# An antibody Fv against a Salmonella carbohydrate-binding domain

The binder covered an exposed β-strand, parts of the neighbouring strands and the adjoining loops of a carbohydrate-binding domain-containing protein from *Salmonella enterica*. This surface mixes hydrophobic side chains with small polar ones and offers free backbone groups for hydrogen bonding.

Target sequence: FINAAINISNGSLNITNNGAAVLSDSNVTVSGGNISIVSGAGKADLTNATLNSSSGAVSVTAQNGDLTLGAGNISAANNITLNASGKADLTNGTLNSSSGAVSVMAQGGDFLLGAGNG

Starting Fv, heavy and light variable domains: VH: QVQLVQSGAEVKKPGSSVKVSCKASGGSIKVYLISWVRQAPGQGLEWMGWILPILGDTNYAQKFQGRVIITADESSNTAYMELNSLKSEDTAVYYCAKMLTSSVGGMILHGPTTPDIWGQGTMVTVSS VL: DIVLTQTPLSLPVSLGDQASISCRSSQSLVYSGGNNLLHWYLQKPGQSPKLLIYKASNRFSGVPDRFSGSGSGTDFTLKISRVEAEDLGVYFCSQSTPPYPYTFGAGTKLELK

The two are predicted to dock like this:
Amino acid sequence: FINAAINISNGSLNITNNGAAVLSDSNVTVSGGNISIVSGAGKADLTNATLNSSSGAVSVTAQNGDLTLGAGNISAANNITLNASGKADLTNGTLNSSSGAVSVMAQGGDFLLGAGNG
Amino acid sequence: QVQLVQSGAEVKKPGSSVKVSCKASGGSIKVYLISWVRQAPGQGLEWMGWILPILGDTNYAQKFQGRVIITADESSNTAYMELNSLKSEDTAVYYCAKMLTSSVGGMILHGPTTPDIWGQGTMVTVSS
Amino acid sequence: DIVLTQTPLSLPVSLGDQASISCRSSQSLVYSGGNNLLHWYLQKPGQSPKLLIYKASNRFSGVPDRFSGSGSGTDFTLKISRVEAEDLGVYFCSQSTPPYPYTFGAGTKLELK
Repeated sequence: FINAAINISNGSLNITNNGAAVLSDSNVTVSGGNISIVSGAGKADLTNATLNSSSGAVSVTAQNGDLTLGAGNISAANNITLNASGKADLTNGTLNSSSGAVSVMAQGGDFLLGAGNG
Repeated sequence: QVQLVQSGAEVKKPGSSVKVSCKASGGSIKVYLISWVRQAPGQGLEWMGWILPILGDTNYAQKFQGRVIITADESSNTAYMELNSLKSEDTAVYYCAKMLTSSVGGMILHGPTTPDIWGQGTMVTVSS
Repeated sequence: DIVLTQTPLSLPVSLGDQASISCRSSQSLVYSGGNNLLHWYLQKPGQSPKLLIYKASNRFSGVPDRFSGSGSGTDFTLKISRVEAEDLGVYFCSQSTPPYPYTFGAGTKLELK
């Protein structure tokens, strides 16, 4: 999903792909549930993506690859969790949870943090 | 200050199981990467596995795969390590430990790091 | 598994001496980004290990500046510039380089002559 717009008003969005999960430049809004994205054998690419779960959590997992947020934005009412088996590129990205925790895991690589990352 | 307090010493027979608890204070266990490490008497340290409760994610050393179960209960702020099919060679002090993390702008980052806060240890003795 | 070999296994000192402990890894511990994932601990009898140095050379919070770590790749050194009584115990190196498992050295006992 590149440059896609997805709106779900009742329920969760679950994306599982055996390869890479590419949502670059996409706008995803879920108001009744969670956003869950899993890439199996490739990267999770959220470059310039906007993910918003207004009542739930956002989870993105790259099981065998890097995770790239870049200048993307993730907002959730609850927890935001990013899990990369490789590196996590958070350069110029924004992660905002109104009532939960923000956790990023990159056990096989580094974190890339841009200037002004909060 | 984060502190980890473990359950008391246990004496077990071969073939049985043990479940050691590790209660956190001074912070929420859900965002900690918690490792379990054991030390047999007079021996070095041996990493067993870890859990990150907010993800529900675990990783076990291959040596313990199939015998160890690491869990966490966020409501009691407690992590657990269960070791099954105990043998005399499992006699050791078992430690839980919080992995060193970094925090940037309220984000908690879990890279490859090392334990910084350790529980007091739980002696498990396996004898017939 | 990555094997960490410490030398010496026993290091007798007098208080005020400089002490030097070596840790050699069977594989490079260089992590993506150039950091070396080699760490140092002190364990006193009956106590849990205490972190001294992480990523080869970074002193953990509250650790006195008489402790320093150095080295890269496969060869690492912990130095104590002036040994104090509270420094006595067993020193372990450890590594956290992917892939698992994390491993530890066998230890070096720092003890009075």

Antibody residues carry H: or L: for the heavy or light chain, and target residues have no prefix. Numbering is sequential along each chain.

At the start, CDR-H3 paired backbone to backbone with V102, V104 and A106. CDR-H2 lay over T81, N83 and M105, and the light chain met the loop from Q107 to D110.

All structures and binding changes here were computed from modelled interfaces, and none was measured. Each trial was compared with the parent, the best design up to that point.

## Trial 1: H:L55Y and H:I108D

In CDR-H2, H:L55 rested against T81, N83 and M105, while in CDR-H3, H:I108 made backbone hydrogen bonds with V102 and V104. With tyrosine and aspartate in their places, computed binding went down sharply, and the parent was kept. The variant could not be placed reliably. Crowding by the ring or a charge at the strand pairing might explain this, but the two cannot be separated.

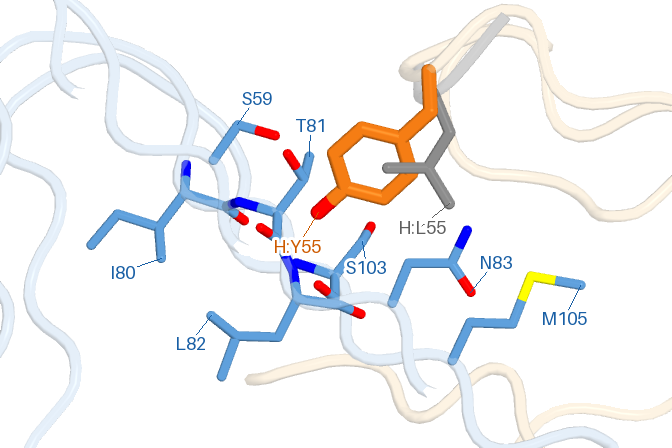
H:L55Y, laid onto the parent's pose near T81, N83 and M105, with the old side chain gray, the new one orange and target residues blue. Here and below, any dashes link polar atoms that lie close in one sampled model; a bond that most other predictions lack is treated as absent in the text.

## Trial 2: H:I108P

Here H:I108, the backbone partner of V102 and V104, became proline. Computed binding dropped steeply, and the mutation was discarded. No dependable pose emerged. Proline has no amide hydrogen to donate and fits poorly within a strand, so it probably disrupted the pairing.

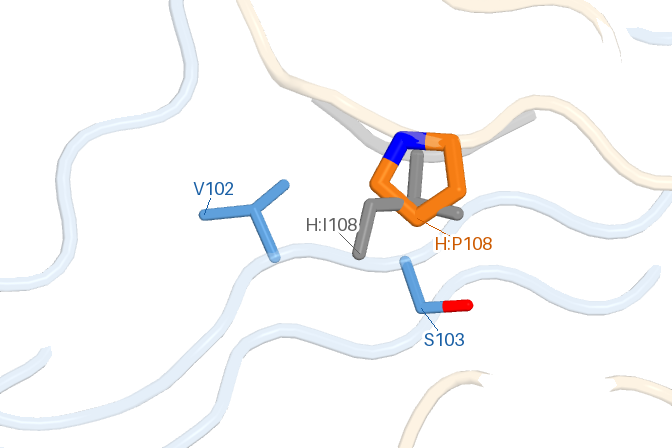
H:I108P beside V102 and S103.

## Trial 3: H:L55H and H:H110Y

Histidine replaced H:L55 over T81, N83 and M105. Tyrosine replaced H:H110, which touched M105 and hydrogen-bonded through its backbone to V104, A106 and Q107. Computed binding went up, and this became the parent.

H:H55 still touched T81 and M105 and now hydrogen-bonded to both the side chain and backbone of S103. H:Y110 kept the earlier interactions and also reached S103, while H:M107 traded L95 for V104. Better engagement of S103 is a plausible cause, though neither mutation was tested alone.

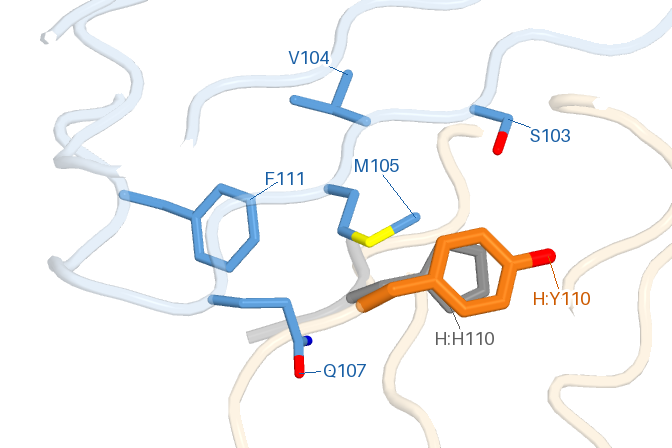
H:H110Y with S103, V104, M105, Q107 and F111.

## Trial 4: H:I54H and L:Y100W

H:I54 in CDR-H2 lay against N79 and S103, and L:Y100 in CDR-L3 hydrogen-bonded to Q107. Changing them to histidine and tryptophan sent computed binding far down, so the parent stayed. The model found no convincing pose. Either new ring may have fitted badly.

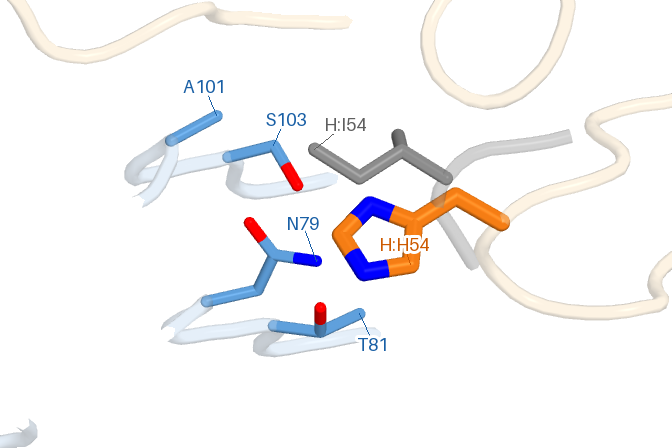
H:I54H among N79, T81, A101 and S103.

## Trial 5: L:Y100L

Leucine at L:Y100 removed the side chain that hydrogen-bonded to Q107. Computed binding was essentially unchanged, and the mutation was not adopted. The leucine made no lasting target contact, but H:L33 gained M105 and H:H55 gained N83 and V104. The tyrosine's bond was apparently dispensable, or was offset by those gains.

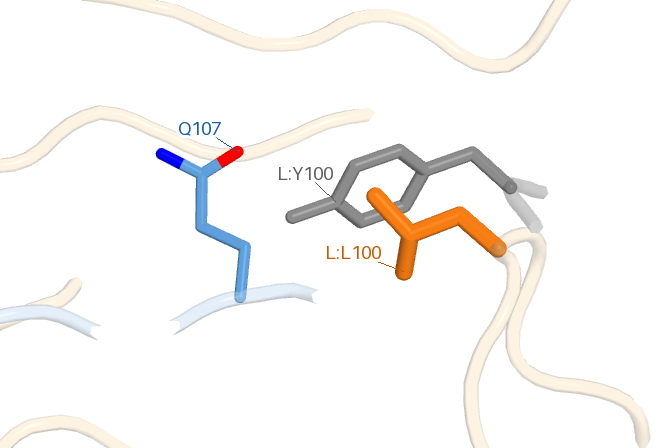
L:Y100L and Q107.

## Trial 6: H:L109A

H:L109, in the paired stretch of CDR-H3, nestled against V104 and F111. Trimming it to alanine made computed binding go down heavily, and the leucine was retained. The variant had no trustworthy pose. Alanine can still pair as a strand, so the likely loss was the side chain's cover over this hydrophobic patch.

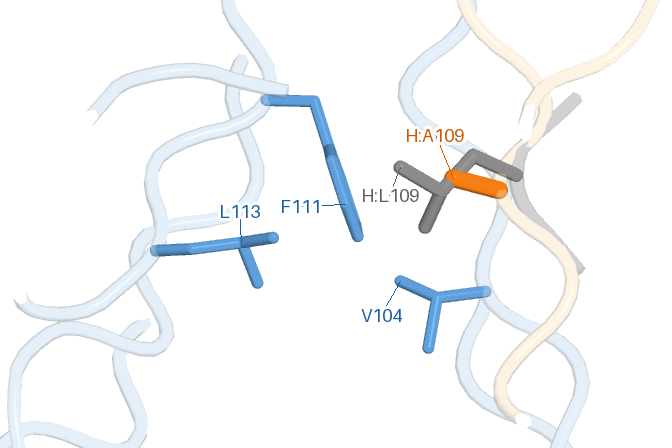
H:L109A with V104, F111 and L113.

## Trial 7: H:L52Y and H:D57N

Both mutations lay in CDR-H2, where H:L52 touched M105 and H:D57 hydrogen-bonded to N83. Computed binding fell a long way, and neither was kept. The binding geometry was left uncertain. Asparagine is close to aspartate in shape, which makes the bulkier tyrosine the likelier culprit, although the trial did not isolate it.

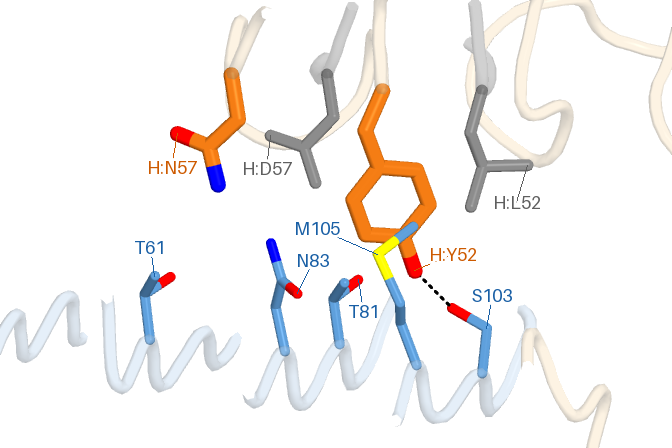
H:L52Y and H:D57N near T81, N83 and M105.

## Trial 8: H:Y110L and L:G33I

H:Y110, which touched S103 and M105 and made backbone bonds to V104, A106 and Q107, became leucine. L:G33 in CDR-L1, which only grazed D110, became isoleucine. Computed binding held about level, and the parent stood.

H:L110 kept the strand pairing and the M105 contact but lost S103 and Q107, and L:I33 found no consistent partner. Elsewhere, H:L33 gained M105, H:I54 gained A101 and H:I108 gained S103. The backbone at heavy position 110 seems to matter more than an aromatic ring.

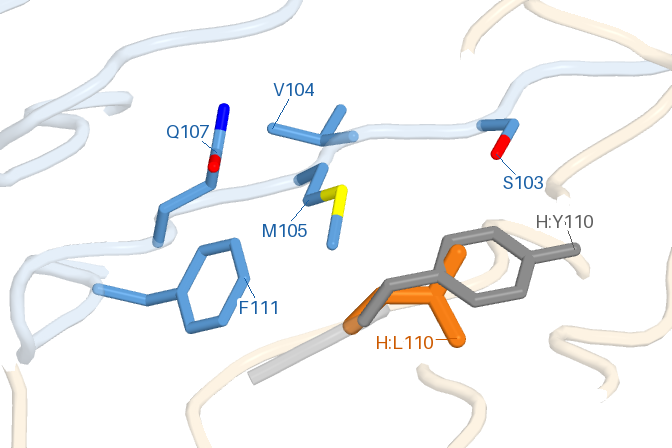
H:Y110L with S103, V104, M105, Q107 and F111.

## Trial 9: H:G111D

The backbone of H:G111 in CDR-H3 hydrogen-bonded to Q107. With aspartate there, computed binding went down, and glycine stayed. The new residue touched G109 and F111, but the Q107 bond was gone. A carboxylate against a phenyl ring was probably a poor exchange, and the loop may also have needed glycine's flexibility.

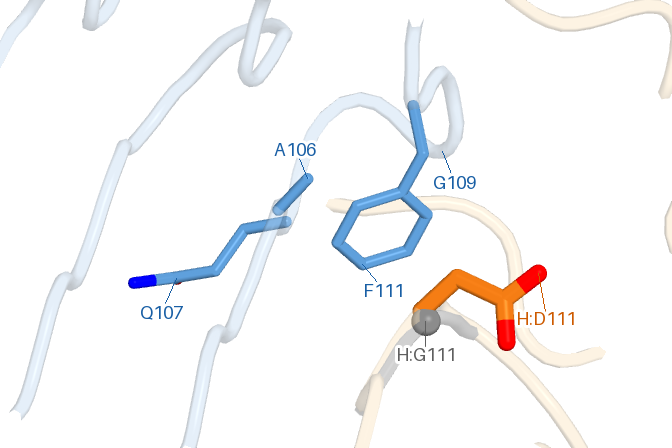
H:G111D near A106, Q107, G109 and F111.

## Trial 10: H:D57R and H:S103I

Arginine replaced H:D57, the hydrogen-bond partner of N83, and isoleucine replaced H:S103, a CDR-H3 residue with no regular target contact. Computed binding rose, and both mutations were carried forward.

H:R57 lay against N83, while H:I103 still made no persistent contact. H:H55 gained V104, but H:M107 lost V104 and H:P112 lost its hold on Q107. Arginine's long side chain may cover N83 better, or isoleucine may favor an extended CDR-H3. The contacts do not settle it.

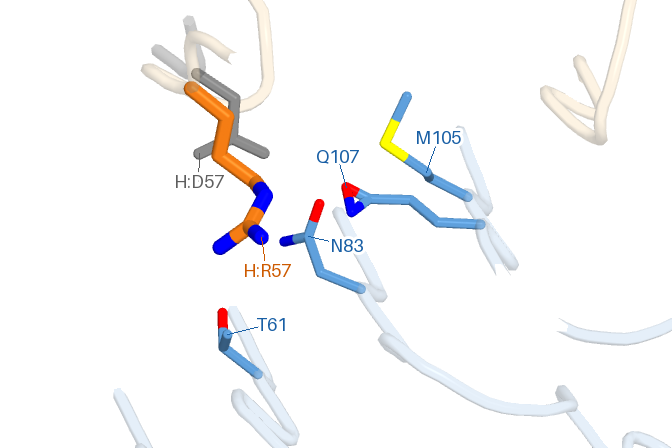
H:D57R with T61, N83, M105 and Q107.

## Trial 11: H:P112G

H:P112 in CDR-H3 now only brushed A106, Q107 and G109. When it became glycine, computed binding went up, giving a new parent.

H:G112 formed a backbone-to-backbone hydrogen bond with Q107. L:Y31 gained G108 and L:P98 gained Q107, while H:W50 lost Q107 and both H:L52 and H:H55 lost M105. Removing the proline ring frees an amide hydrogen and loosens the backbone, which probably let the pairing continue into the target's loop.

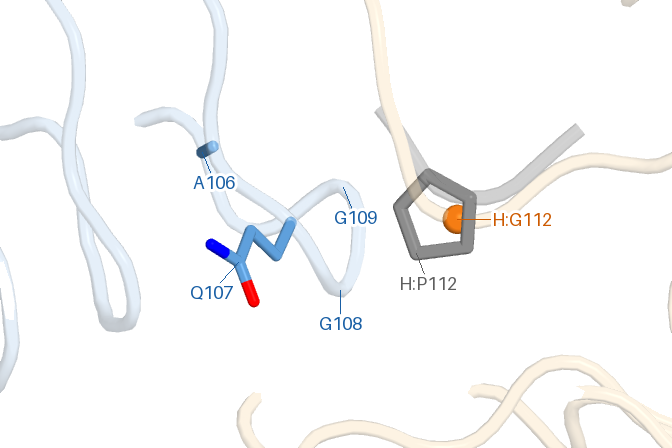
H:P112G beside A106, Q107, G108 and G109.

## Trial 12: H:I108W and L:G33F

Tryptophan took the place of H:I108, paired with V102 and V104, and phenylalanine took that of L:G33, at the fringe of D110. Computed binding went down sharply, and both were rejected.

Yet H:W108 kept the backbone bonds and touched S103, L:F33 reached D110 and L112, and H:L52 and L:S32 gained contacts too. These contacts do not explain the loss, though strain from either large ring is possible.

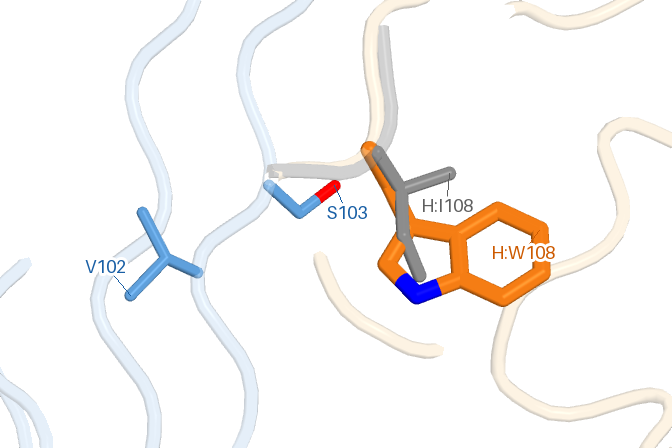
H:I108W next to V102 and S103.

## Trial 13: H:I54Q and H:R57Y

H:I54, against N79 and S103, became glutamine. H:R57, which in this parent both touched and hydrogen-bonded to N83, became tyrosine. The result was a large fall in computed binding, and the parent was retained.

H:Q54 kept N79 and hydrogen-bonded to S103, while H:Y57 touched N83 without bonding to it. Between them, H:H55 lost N83 altogether, along with its bond to the S103 backbone. Disturbing this polar network probably outweighed the new glutamine bond.

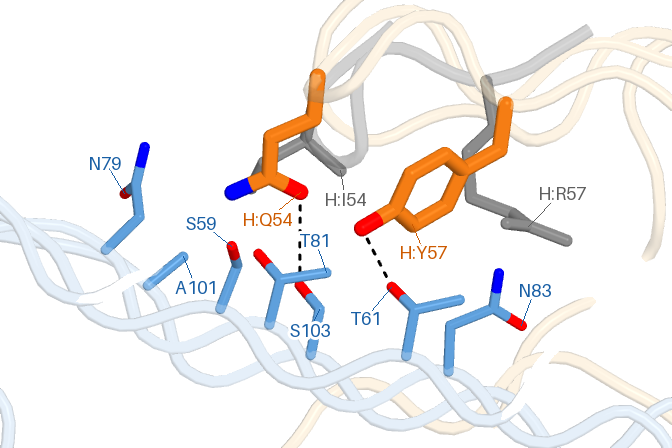
H:I54Q and H:R57Y near N79, T81, N83 and S103.

## Trial 14: H:L33F and L:S32F

Phenylalanine replaced both H:L33, a CDR-H1 residue against M105, and L:S32, a CDR-L1 residue hydrogen-bonded to D110. Computed binding dropped far below that of the parent, which stayed.

H:F33 still touched M105, but H:W50 no longer did. L:F32 gave up D110 for S85 and G86. H:I54 also lost S103 and H:H55 its bond to N83, although H:T113 gained Q107. The added bulk may have shifted the Fv, with neither ring clearly to blame.

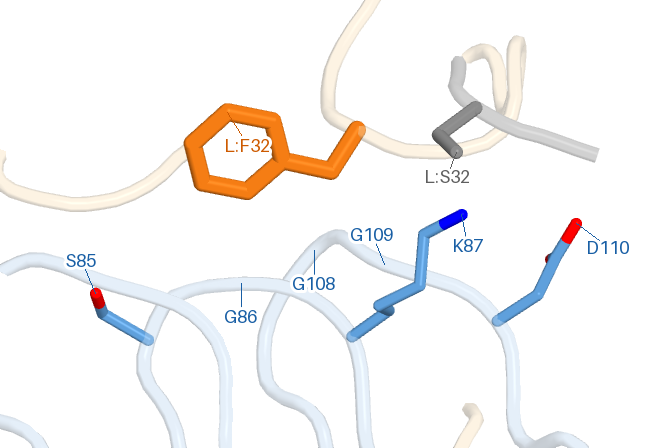
L:S32F with S85, G86, G109 and D110.

## Trial 15: H:R57L and L:Y31E

H:R57, bonded to N83, became leucine, and L:Y31, resting on G108, became glutamate. Computed binding went down, and the pair was dropped.

H:L57 touched N83 but could not hydrogen-bond through its side chain, and L:E31 sat close to the like-charged D110. The bond between H:G112 and Q107 also disappeared, despite heavy-chain gains at M105 and L113. Charge repulsion and the lost bonds could each have contributed.

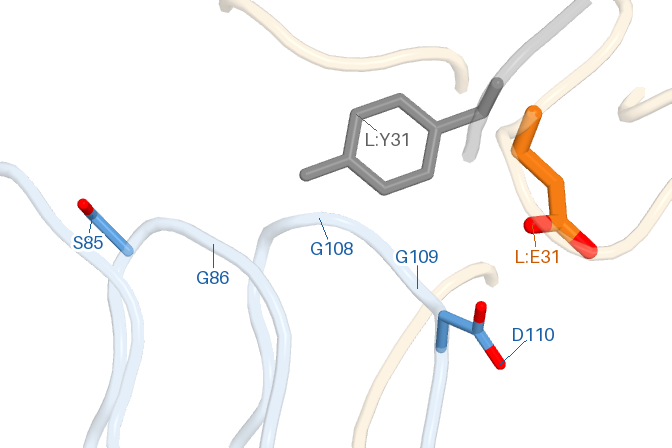
L:Y31E near G108, G109 and D110.

## Trial 16: L:P98S

L:P98 in CDR-L3 lay against Q107 and G108. Serine left computed binding about where it was and was not taken forward. It touched and hydrogen-bonded to Q107 but lost G108, while L:S32 pressed against D110. The polar gain may simply have balanced the lost packing.

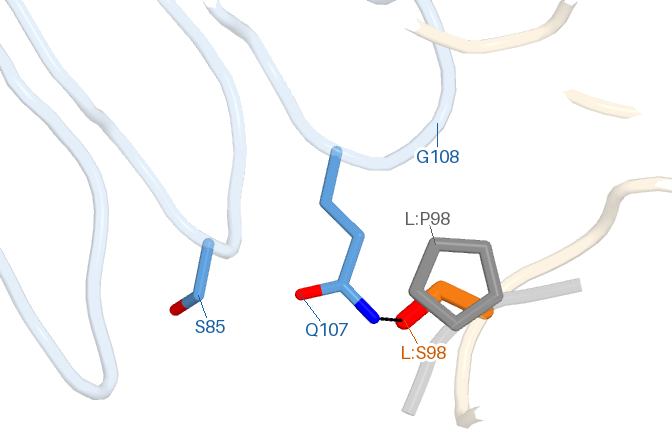
L:P98S with S85, Q107 and G108.

## Trial 17: L:L37V

L:L37 in CDR-L1 made only glancing contact with G108. On shortening it to valine, computed binding went down, so leucine was kept. The valine had no stable target contact. So marginal a loss hardly explains the result, and the leucine may instead support the surrounding antibody loops.

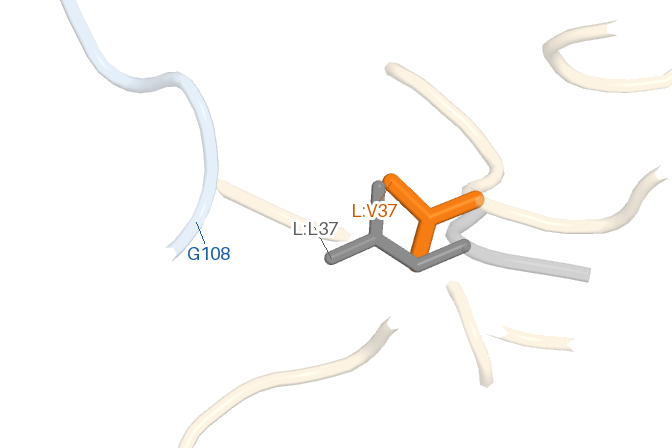
L:L37V and G108.

## The best design

The design from trial 11 was the best overall, carrying H:L55H, H:D57R, H:S103I, H:H110Y and H:P112G. Its computed binding was far above that of the starting Fv, and its interface was predicted with confidence.

Final sequence: VH: QVQLVQSGAEVKKPGSSVKVSCKASGGSIKVYLISWVRQAPGQGLEWMGWILPIHGRTNYAQKFQGRVIITADESSNTAYMELNSLKSEDTAVYYCAKMLTSIVGGMILYGGTTPDIWGQGTMVTVSS VL: DIVLTQTPLSLPVSLGDQASISCRSSQSLVYSGGNNLLHWYLQKPGQSPKLLIYKASNRFSGVPDRFSGSGSGTDFTLKISRVEAEDLGVYFCSQSTPPYPYTFGAGTKLELK

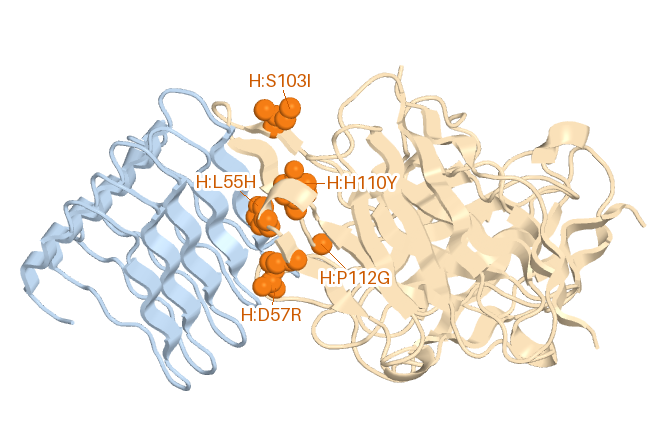
The whole final complex, with the target pale blue, the binder pale orange and side chains that differ from the start as orange spheres.

## What this target wants

The predictions favor a CDR-H3 that pairs with the target's strand: H:I108 with V102 and V104, H:Y110 with V104 and A106, and a flexible H:G112 with Q107. Hydrophobic side chains cover the adjacent patch, with H:L109 against V104 and F111, H:M107 against L90 and V102, and H:V104 against L113. Heavy position 110 appears to accept either tyrosine or leucine.

Around N83 and S103, the modelled preference is for side chains that both pack and hydrogen-bond, as H:H55 and H:R57 do, although each arrived with a second mutation. H:I54 lies beside them, and H:L33 and H:W50 cover M105. On the light chain, L:Y31 and L:P98 meet G108 and L:S32 bonds to D110, while the side chain of L:Y100 appears replaceable.

The predictions argue against proline at heavy positions 108 and 112, against shortening H:L109 or L:L37, and against aspartate at H:G111. From paired mutations, and so less certainly, they also disfavor an acidic residue near D110 and extra aromatic bulk at closely fitted positions, even when it adds contacts.